Fitting a minibinder to a Streptomyces sigma-70-like protein

An aromatic ring is best covered by something nonpolar, while a charged group needs water or a polar partner. This site on a sigma-70-like protein from Streptomyces has both kinds of chemistry, with tyrosines and a tryptophan lying among acidic and basic side chains. A binder has to cover the rings without stranding the charges. Here a 65-residue minibinder takes on that problem, mostly with three β-strands.

The target sequence: MSEPTLYDHDRAAYSREGLARLVLADHATEVADSAAGLVGTRNDVDTGLAGRVSQARQLIELAERTLNSAVVYEVERGSSWAQIAAYLGVSAEQARERHTPDVHAWNSAWTSAFEEPYRLDETGRKRMPQLPTAAYDPNWACTQLDRWAFLRHVGIDDRQAVSAGLVMVDTVDEPVPAENGS

The starting binder: MRVLEHNVKRVEPNVLRVIVKLRYDDGGIEGGLDFIQVDEDADPDDPELVAELVQYVADWYAANR

The two are predicted to dock like this:
């Protein structure tokens, strides 16, 4: 009989909604760190000609990835396409068409993660994760993001600014009589 | 390119999970995760192995940026 790995056990403590929220938080920190790299000028690194344009373009791409993760999270927690579309300034059909691939990739990654938690690349040696990093190892992601938030003063003196708000999963047990425990 | 953060952990007898956070020469930042096939006796705490695996994963992300 096969037993779950440590990662399967740890991940099972989180709801899918909670993991989607954690992925969104993770992607948002990369936007923040990339943007911060454009702010300071005192010790600017020589990026070569046009390098700041490349960095700013990457920031746009990171922000778009963050938007995609926000849509996935809202779908996971029960938002309709009409509700999502209102904030995107488009029709429900346009929002659905644009973001169904993101939702499909997330759902497919969950299916694949239970069967094959990672895939091999075309050379057969390197394995790529099926889930985004934060969803694959959420305890590690929570540790890093709680530290990130604390160091950047997101919630002064709050060492669990990210992890404490995630939706967790209760243990599913056989029914027991109500009020039987202390 | 610089590696800002990394973590290596064994997840199966022959698989190490490698997490990196990279800063590119143009200042861009990218996080990455990969799974590397290794021998069962490979030590994920060996600094020389860790450096090798981290550089291998970082090079892949840089080449596929």
């Amino acid at each position: 009989m096969s037993e779950p790995t440590l990662y399967d056990h740890d991940r099972a403590a989180y709801s899918r909604e909670g993991l989607a929220r954690l992925v969104l938080a993770d992607h948002a920190t990369e936007v923040a760190d990339s943007a911060a790299g454009l702010v300071g000028t005192r010790n600017d690194v020589d990026t070569g000609l046009a390098g700041r344009v490349s960095q700013a373009r990457q920031l746009i791409e990171l922000a778009e990835r963050t938007l995609n993760s926000a849509v996935v999270y809202e779908v996971e927690r029960g938002s309709s396409w009409a509700q999502i579309a209102a904030y995107l300034g488009v029709s429900a059909e346009q929002a659905r068409e644009r973001h169904t691939p993101d939702v499909h990739a997330w759902n497919s990654a969950w299916t694949s993660a239970f069967e094959e938690p990672y895939r091999l690349d075309e050379t057969g040696r390197k394995r790529m994760p099926q889930l985004p990093t934060a969803a694959y190892d959420p305890n590690w992601a929570c540790t890093q993001l709680d530290r990130w938030a604390f160091l950047r003063h997101v919630g002064i003196d709050d060492r669990q600014a990210v992890s404490a708000g995630l939706v967790m999963v209760d243990t599913v047990d056989e029914p027991v009589p109500a009020e039987n425990g202390s | 390119m610089r590696v800002l953060e990394h973590n290596v952990k064994r997840v199966e007898p022959n698989v190490l999970r490698v997490i990196v956070k990279l800063r590119y020469d143009d200042g861009g930042i990218e996080g990455g995760l990969d799974f590397i096939q290794v021998d069962e006796d490979a030590d994920p705490d060996d600094p020389e192995l860790v450096a090798e695996l981290v550089q291998y994963v970082a090079d892949w992300y840089a080449a596929n940026r």

Nobody has measured binding here, and all the structures and outcomes come from a prediction model. Each mutant is made from, and compared with, the best design so far, called the parent.

For the first mutant, Lys9Met with Val15Ile, predicted affinity falls. In the parent, Lys9 only grazes the target's Tyr7 and Asp137, and Val15 rests against its Tyr118. The mutant cannot be placed on the target reliably. Losing a positive charge near Asp137 or crowding Tyr118 could be responsible, but the pair does not tell us which.

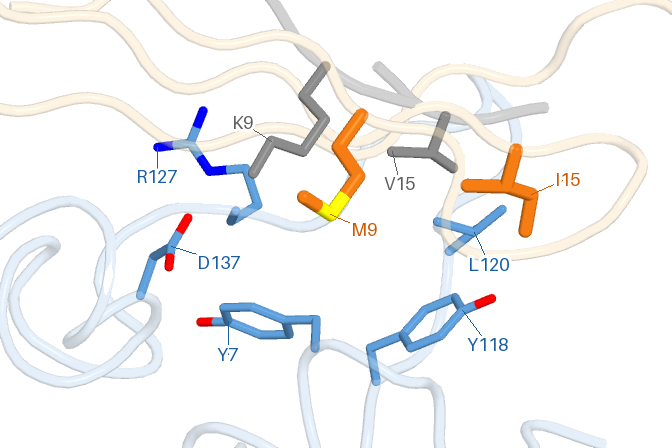
Lys9Met and Val15Ile near target Tyr7, Tyr118 and Asp137, with old side chains gray, new ones orange and target residues blue. In every panel, a dashed line is a polar contact in that particular model; some don't hold up in repeat predictions, and the text doesn't count them.

With Asn7Gln and Asp26Glu, predicted affinity sinks below the parent's. The binder's Asn7 lies against target Trp140, and its loop residue Asp26 brushes target Ser54 and Gln55. Each replacement keeps the functional group and adds a methylene, so reach may matter, but the model offers no dependable complex to check.

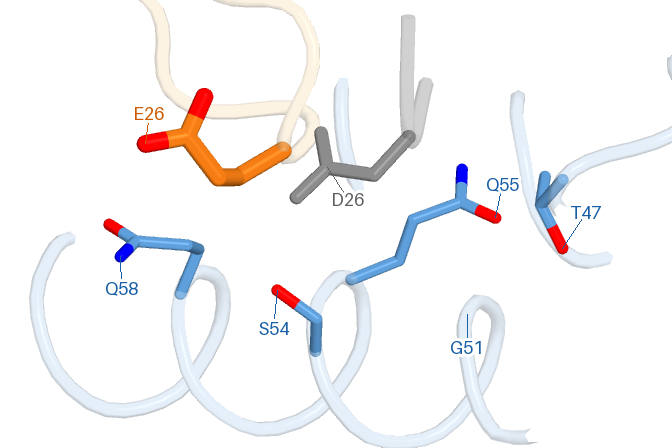
Asp26Glu with target Thr47, Ser54, Gln55 and Gln58.

Under Ile19Phe, computed affinity moves downward. Ile19, on the second strand, nestles against the target's Thr133 and Trp140. The mutant's placement is uncertain, perhaps because a rigid ring does not fit the space that isoleucine fills.

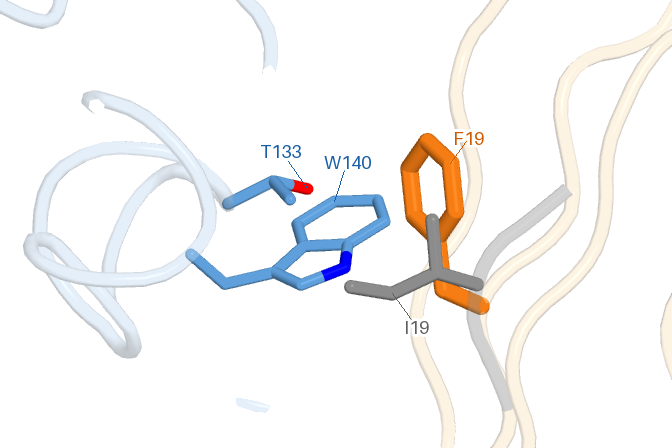
Ile19Phe with target Thr133 and Trp140.

Glu5Gln greatly strengthens predicted binding. On the first strand, Glu5 hardly reaches target Gln144, whereas Gln5 settles against both Gln144 and Trp140. A neutral amide is plausibly easier to lay beside a ring than a carboxylate, which holds its water tightly. The binder's Lys21 also gains a salt bridge to target Glu30, though Ile29 and Leu33 give up some contact. This mutant becomes the parent.

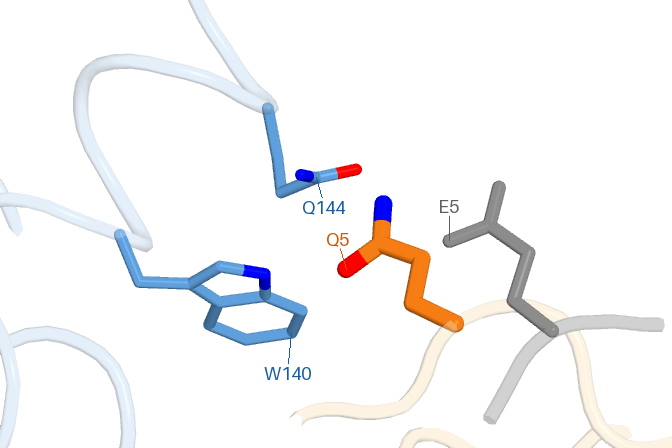
Glu5Gln with target Trp140 and Gln144.

For Lys21Asn, predicted affinity drops steeply. Lys21 reaches from the second strand to form salt bridges with the target's Asp26 and Glu30. Asparagine has neither the length nor the charge for this, which probably explains why the model finds no convincing way to dock the mutant.

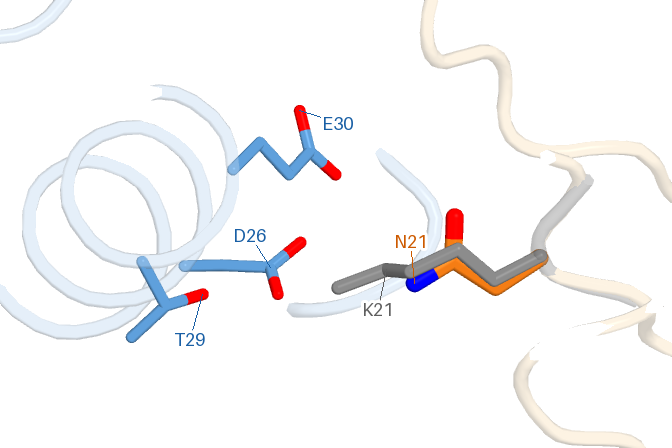
Lys21Asn, with the mutant laid onto the parent's pose, beside target Asp26, Thr29 and Glu30.

The Arg23Tyr mutant's affinity is predicted to rise above the parent's. Arg23 skims target Asp33, and tyrosine skims Ser34 and Gly37 as well. Elsewhere, the binder's Arg17 gains a hydrogen bond to target Tyr7. The ring may cover this helix surface a little better, but such light contacts do not fully explain the gain. Tyr23 is carried forward.

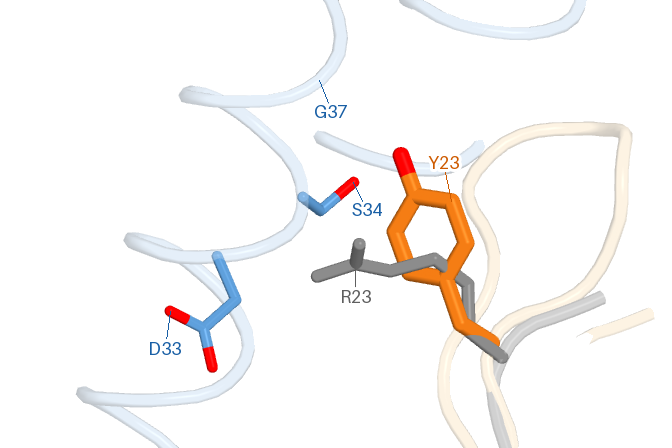
Arg23Tyr with target Asp33, Ser34 and Gly37.

Under Lys21Arg and Tyr61Ile together, modelled affinity moves sharply downward. Arg21 keeps the salt bridges to target Asp26 and Glu30, and neither residue at position 61, in the binder's helix, holds a lasting contact with the target. Gln5 slips off target Gln144 while Ile19 gains Thr133. These changes hardly account for so large a loss, and either replacement could be the cause.

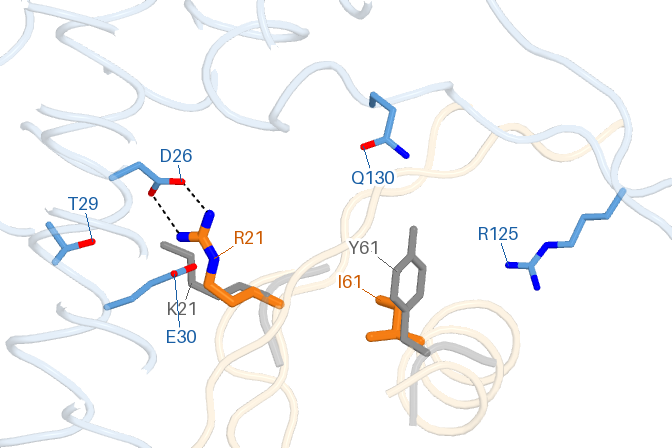
Lys21Arg and Tyr61Ile with target Asp26, Glu30, Arg125 and Gln130.

Leu33Asn weakens predicted binding. Both side chains sit on the third strand against target Tyr136, and the mutant loses the hydrogen bond from Arg17 to target Tyr7. Since the local contact survives, its character is the likely issue: a polar amide covers this ring less well than leucine does.

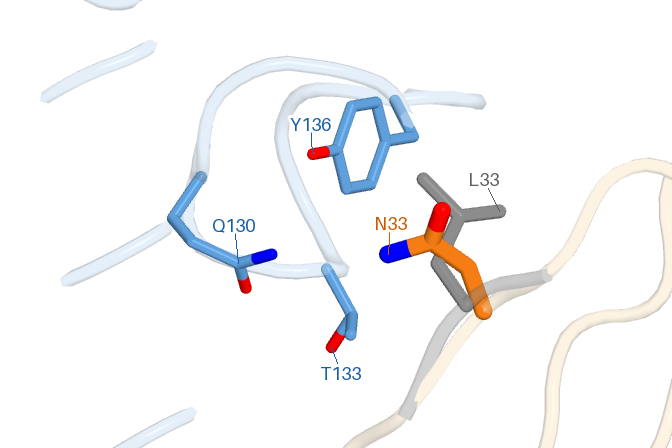
Leu33Asn with target Gln130, Thr133 and Tyr136.

For Gln37Arg, predicted affinity stays level. Gln37, on the third strand, leans on target Leu120, while arginine finds no regular partner. Arg17 again loses its hydrogen bond to target Tyr7, though it and Ile19 gain other contacts. Neither that bond nor the Leu120 contact seems essential, and the parent is kept.

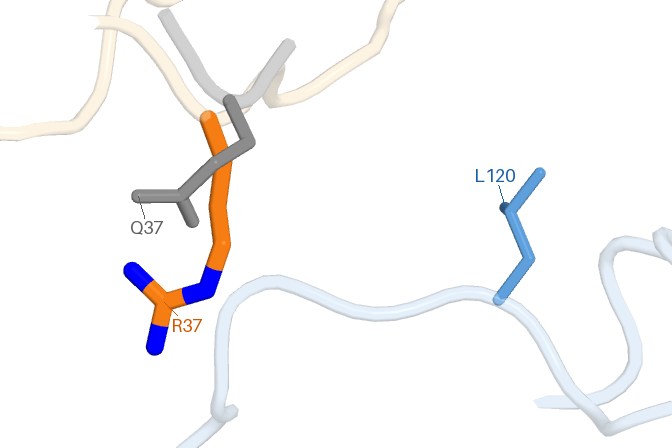
Gln37Arg with target Leu120.

With Val11Ala and Arg65Met, predicted affinity sinks far below the parent's. The binder's Val11 lies against target Tyr7 and Tyr118, whereas alanine only grazes Tyr7 and Thr5. The binder's terminal Arg65 hydrogen-bonds to target Gln58, which methionine does not, and Ile29 loses its backbone hydrogen bond to the target's own Arg65. Nonpolar cover and polar bonds go together, so the cost cannot be divided between the replacements.

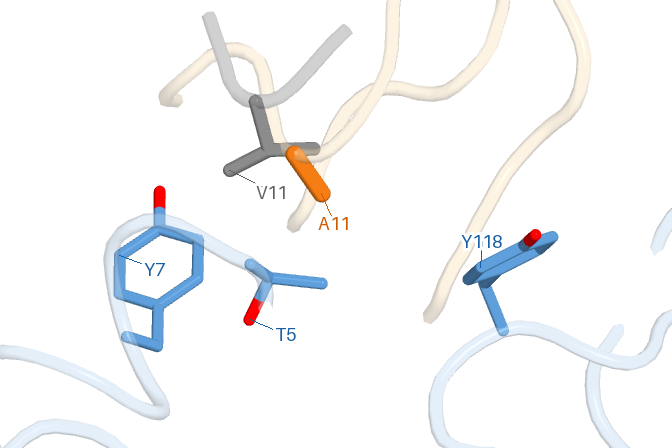
Val11Ala with target Thr5, Tyr7 and Tyr118.

Under Arg17Met and Gln37Glu, computed affinity moves upward. Arg17 has a hydrogen bond to target Tyr7 and a salt bridge to Asp137; methionine trades these for close contact with Tyr7, Tyr136 and Asp137. Glu37 lets go of target Leu120. The binder's Asn7 and Lys9 now engage Asp137, and its Glu30 pairs with target Lys126. A flexible nonpolar chain may suit the tyrosines while neighbors look after the acid, but neither replacement is tested alone. Both enter the parent.

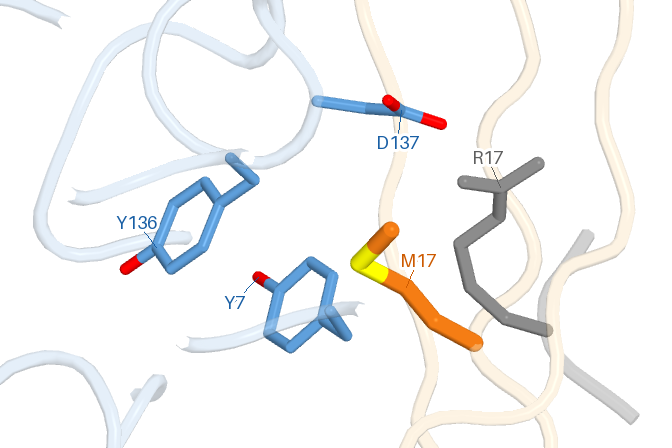
Arg17Met with target Tyr7, Tyr136 and Asp137.

His6Asp leaves predicted binding as it is. Either side chain on this first-strand position makes only glancing contact with target Trp140. The salt bridge to target Lys126 passes from the binder's Glu30 to its Asp34, one of several shifts that seem to balance out. His6 stays.

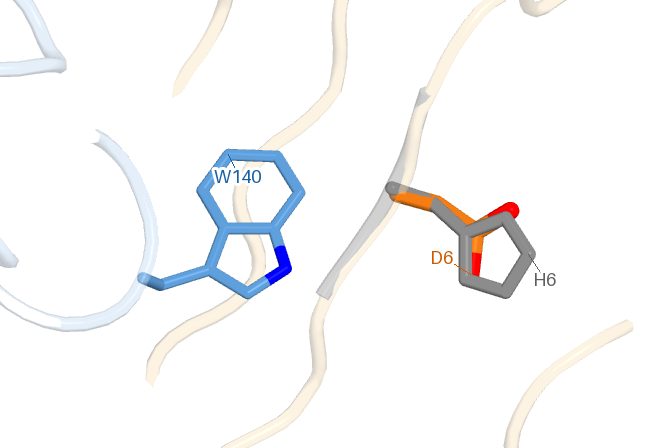
His6Asp with target Trp140.

For Gly27Pro, predicted affinity falls a long way. Gly27, on the third strand, makes a backbone hydrogen bond to target Ser34. Proline meets target Gln58 instead and the binder shifts, separating Gln5 from target Gln144 and the binder's Glu30 from target Lys126. With no backbone NH and little freedom to twist, proline probably cannot reproduce glycine's arrangement.

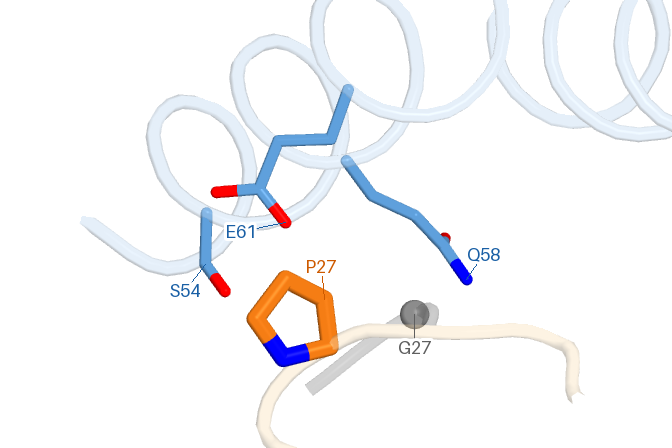
Gly27Pro, with the parent laid onto the mutant's pose, beside target Ser54, Gln58 and Glu61.

The His6Tyr mutant's predicted affinity stays level with the parent's. Tyrosine skirts target Trp140 just as histidine does, and the other contacts hold. With an acid and a larger ring both tolerated, this side chain appears to contribute little. The parent is unchanged.

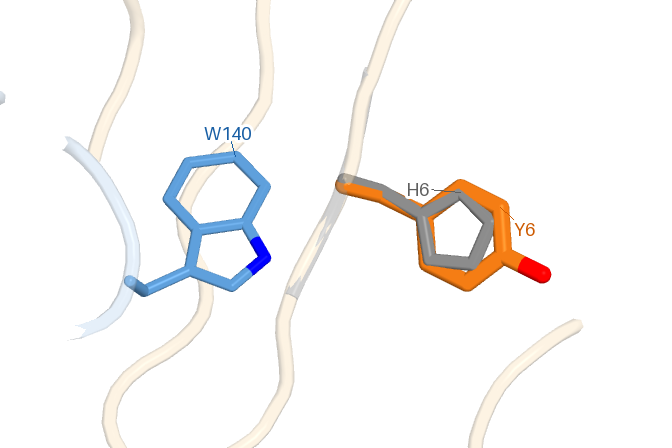
His6Tyr with target Trp140.

Under Met17Leu and Asp34Asn, modelled affinity does not appreciably move. Leucine keeps target Tyr7 but loses Tyr136 and Asp137. Asn34 lies against target Lys126, giving up the hydrogen bond that Asp34 makes to Tyr118. New contacts, including the binder's Phe35 with target Tyr136, may compensate. Neither replacement is kept.

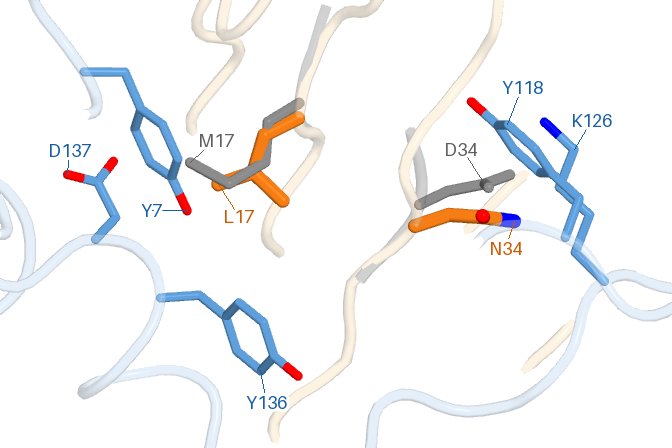
Met17Leu and Asp34Asn with target Tyr7, Tyr118, Lys126, Tyr136 and Asp137.

Asn64His leaves predicted binding about where it was. Asn64, at the end of the binder's helix, scarcely meets target Lys126, and histidine makes no persistent contact. The binder's Glu30 and Trp60 also leave Lys126 while the strands gain nonpolar contacts, suggesting that ties to this lysine are replaceable. Asn64 remains.

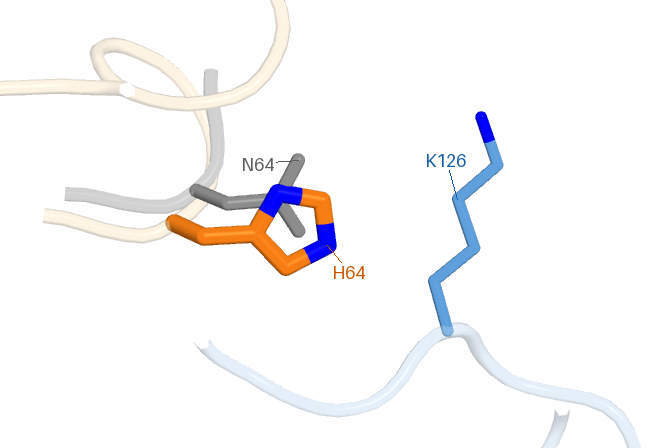
Asn64His with target Lys126.

For Ile29Thr, predicted affinity falls heavily. On the third strand, Ile29 fits against target Glu30 and Leu62, and its backbone hydrogen-bonds to target Arg65. Threonine exchanges all this for a hydrogen bond to that glutamate, and Leu33 loses target Pro129. The new bond is apparently poor payment for the lost nonpolar bulk and backbone contact.

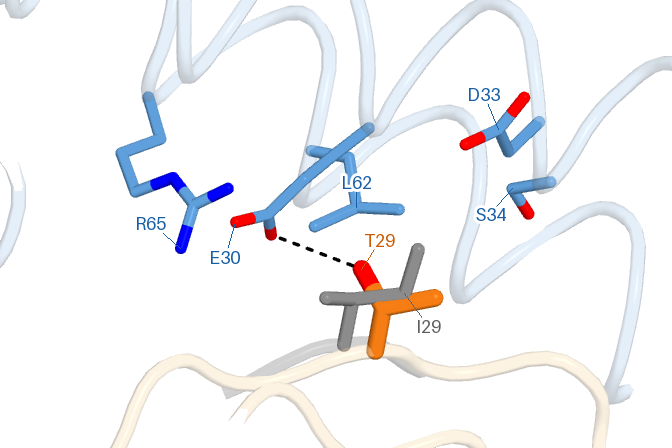
Ile29Thr with target Glu30, Asp33, Leu62 and Arg65.

The Asn7His mutant's affinity is predicted to match the parent's. Histidine preserves the hydrogen bond to target Asp137 and the contact with Trp140, and it presses against Asp137 while Lys9 eases away. Both side chains seem able to do this job, and Asn7 is retained.

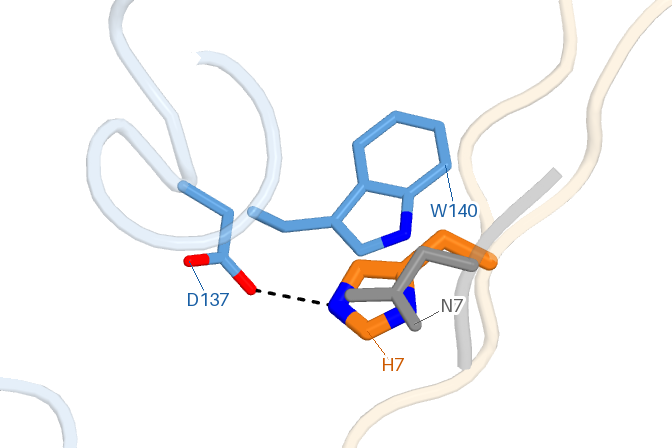
Asn7His with target Asp137 and Trp140.

The best design therefore carries Glu5Gln, Arg17Met, Arg23Tyr and Gln37Glu. It has a confidently modelled interface and is predicted to bind far better than the starting binder.

Its sequence: MRVLQHNVKRVEPNVLMVIVKLYYDDGGIEGGLDFIEVDEDADPDDPELVAELVQYVADWYAANR

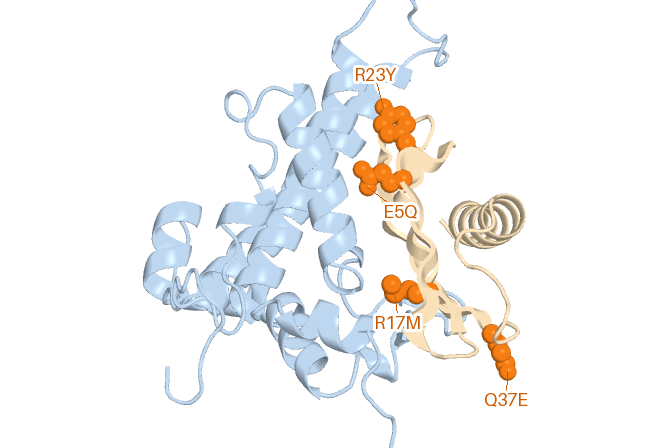
The final complex, with the target pale blue, the binder pale orange and side chains that differ from the start shown as orange spheres.

Against this target, the predictions favor moderately sized, uncharged side chains over the nonpolar surfaces. That means binder Gln5 beside target Gln144, Ile19 against Thr133, Ile29 against Leu62, and Leu33 against Pro129 and Tyr136. Val11 and Met17 cover target Tyr7, with leucine apparently acceptable at 17, though the evidence for both positions comes from paired replacements. Tyrosine is preferred to arginine at binder position 23.

Among polar contacts, they favor a long, positive side chain at binder position 21, with lysine the best-supported partner for target Asp26 and Glu30, and asparagine or histidine at position 7 for target Asp137. The backbone hydrogen bonds from Gly27 and Ile29 look worth preserving, as may be the bond from the binder's Arg65 to target Gln58. Binder positions 6, 37 and 64 appear forgiving. The models argue against an acid at 5, phenylalanine at 19, a short neutral residue at 21, proline at 27, and small polar side chains at 29 or 33.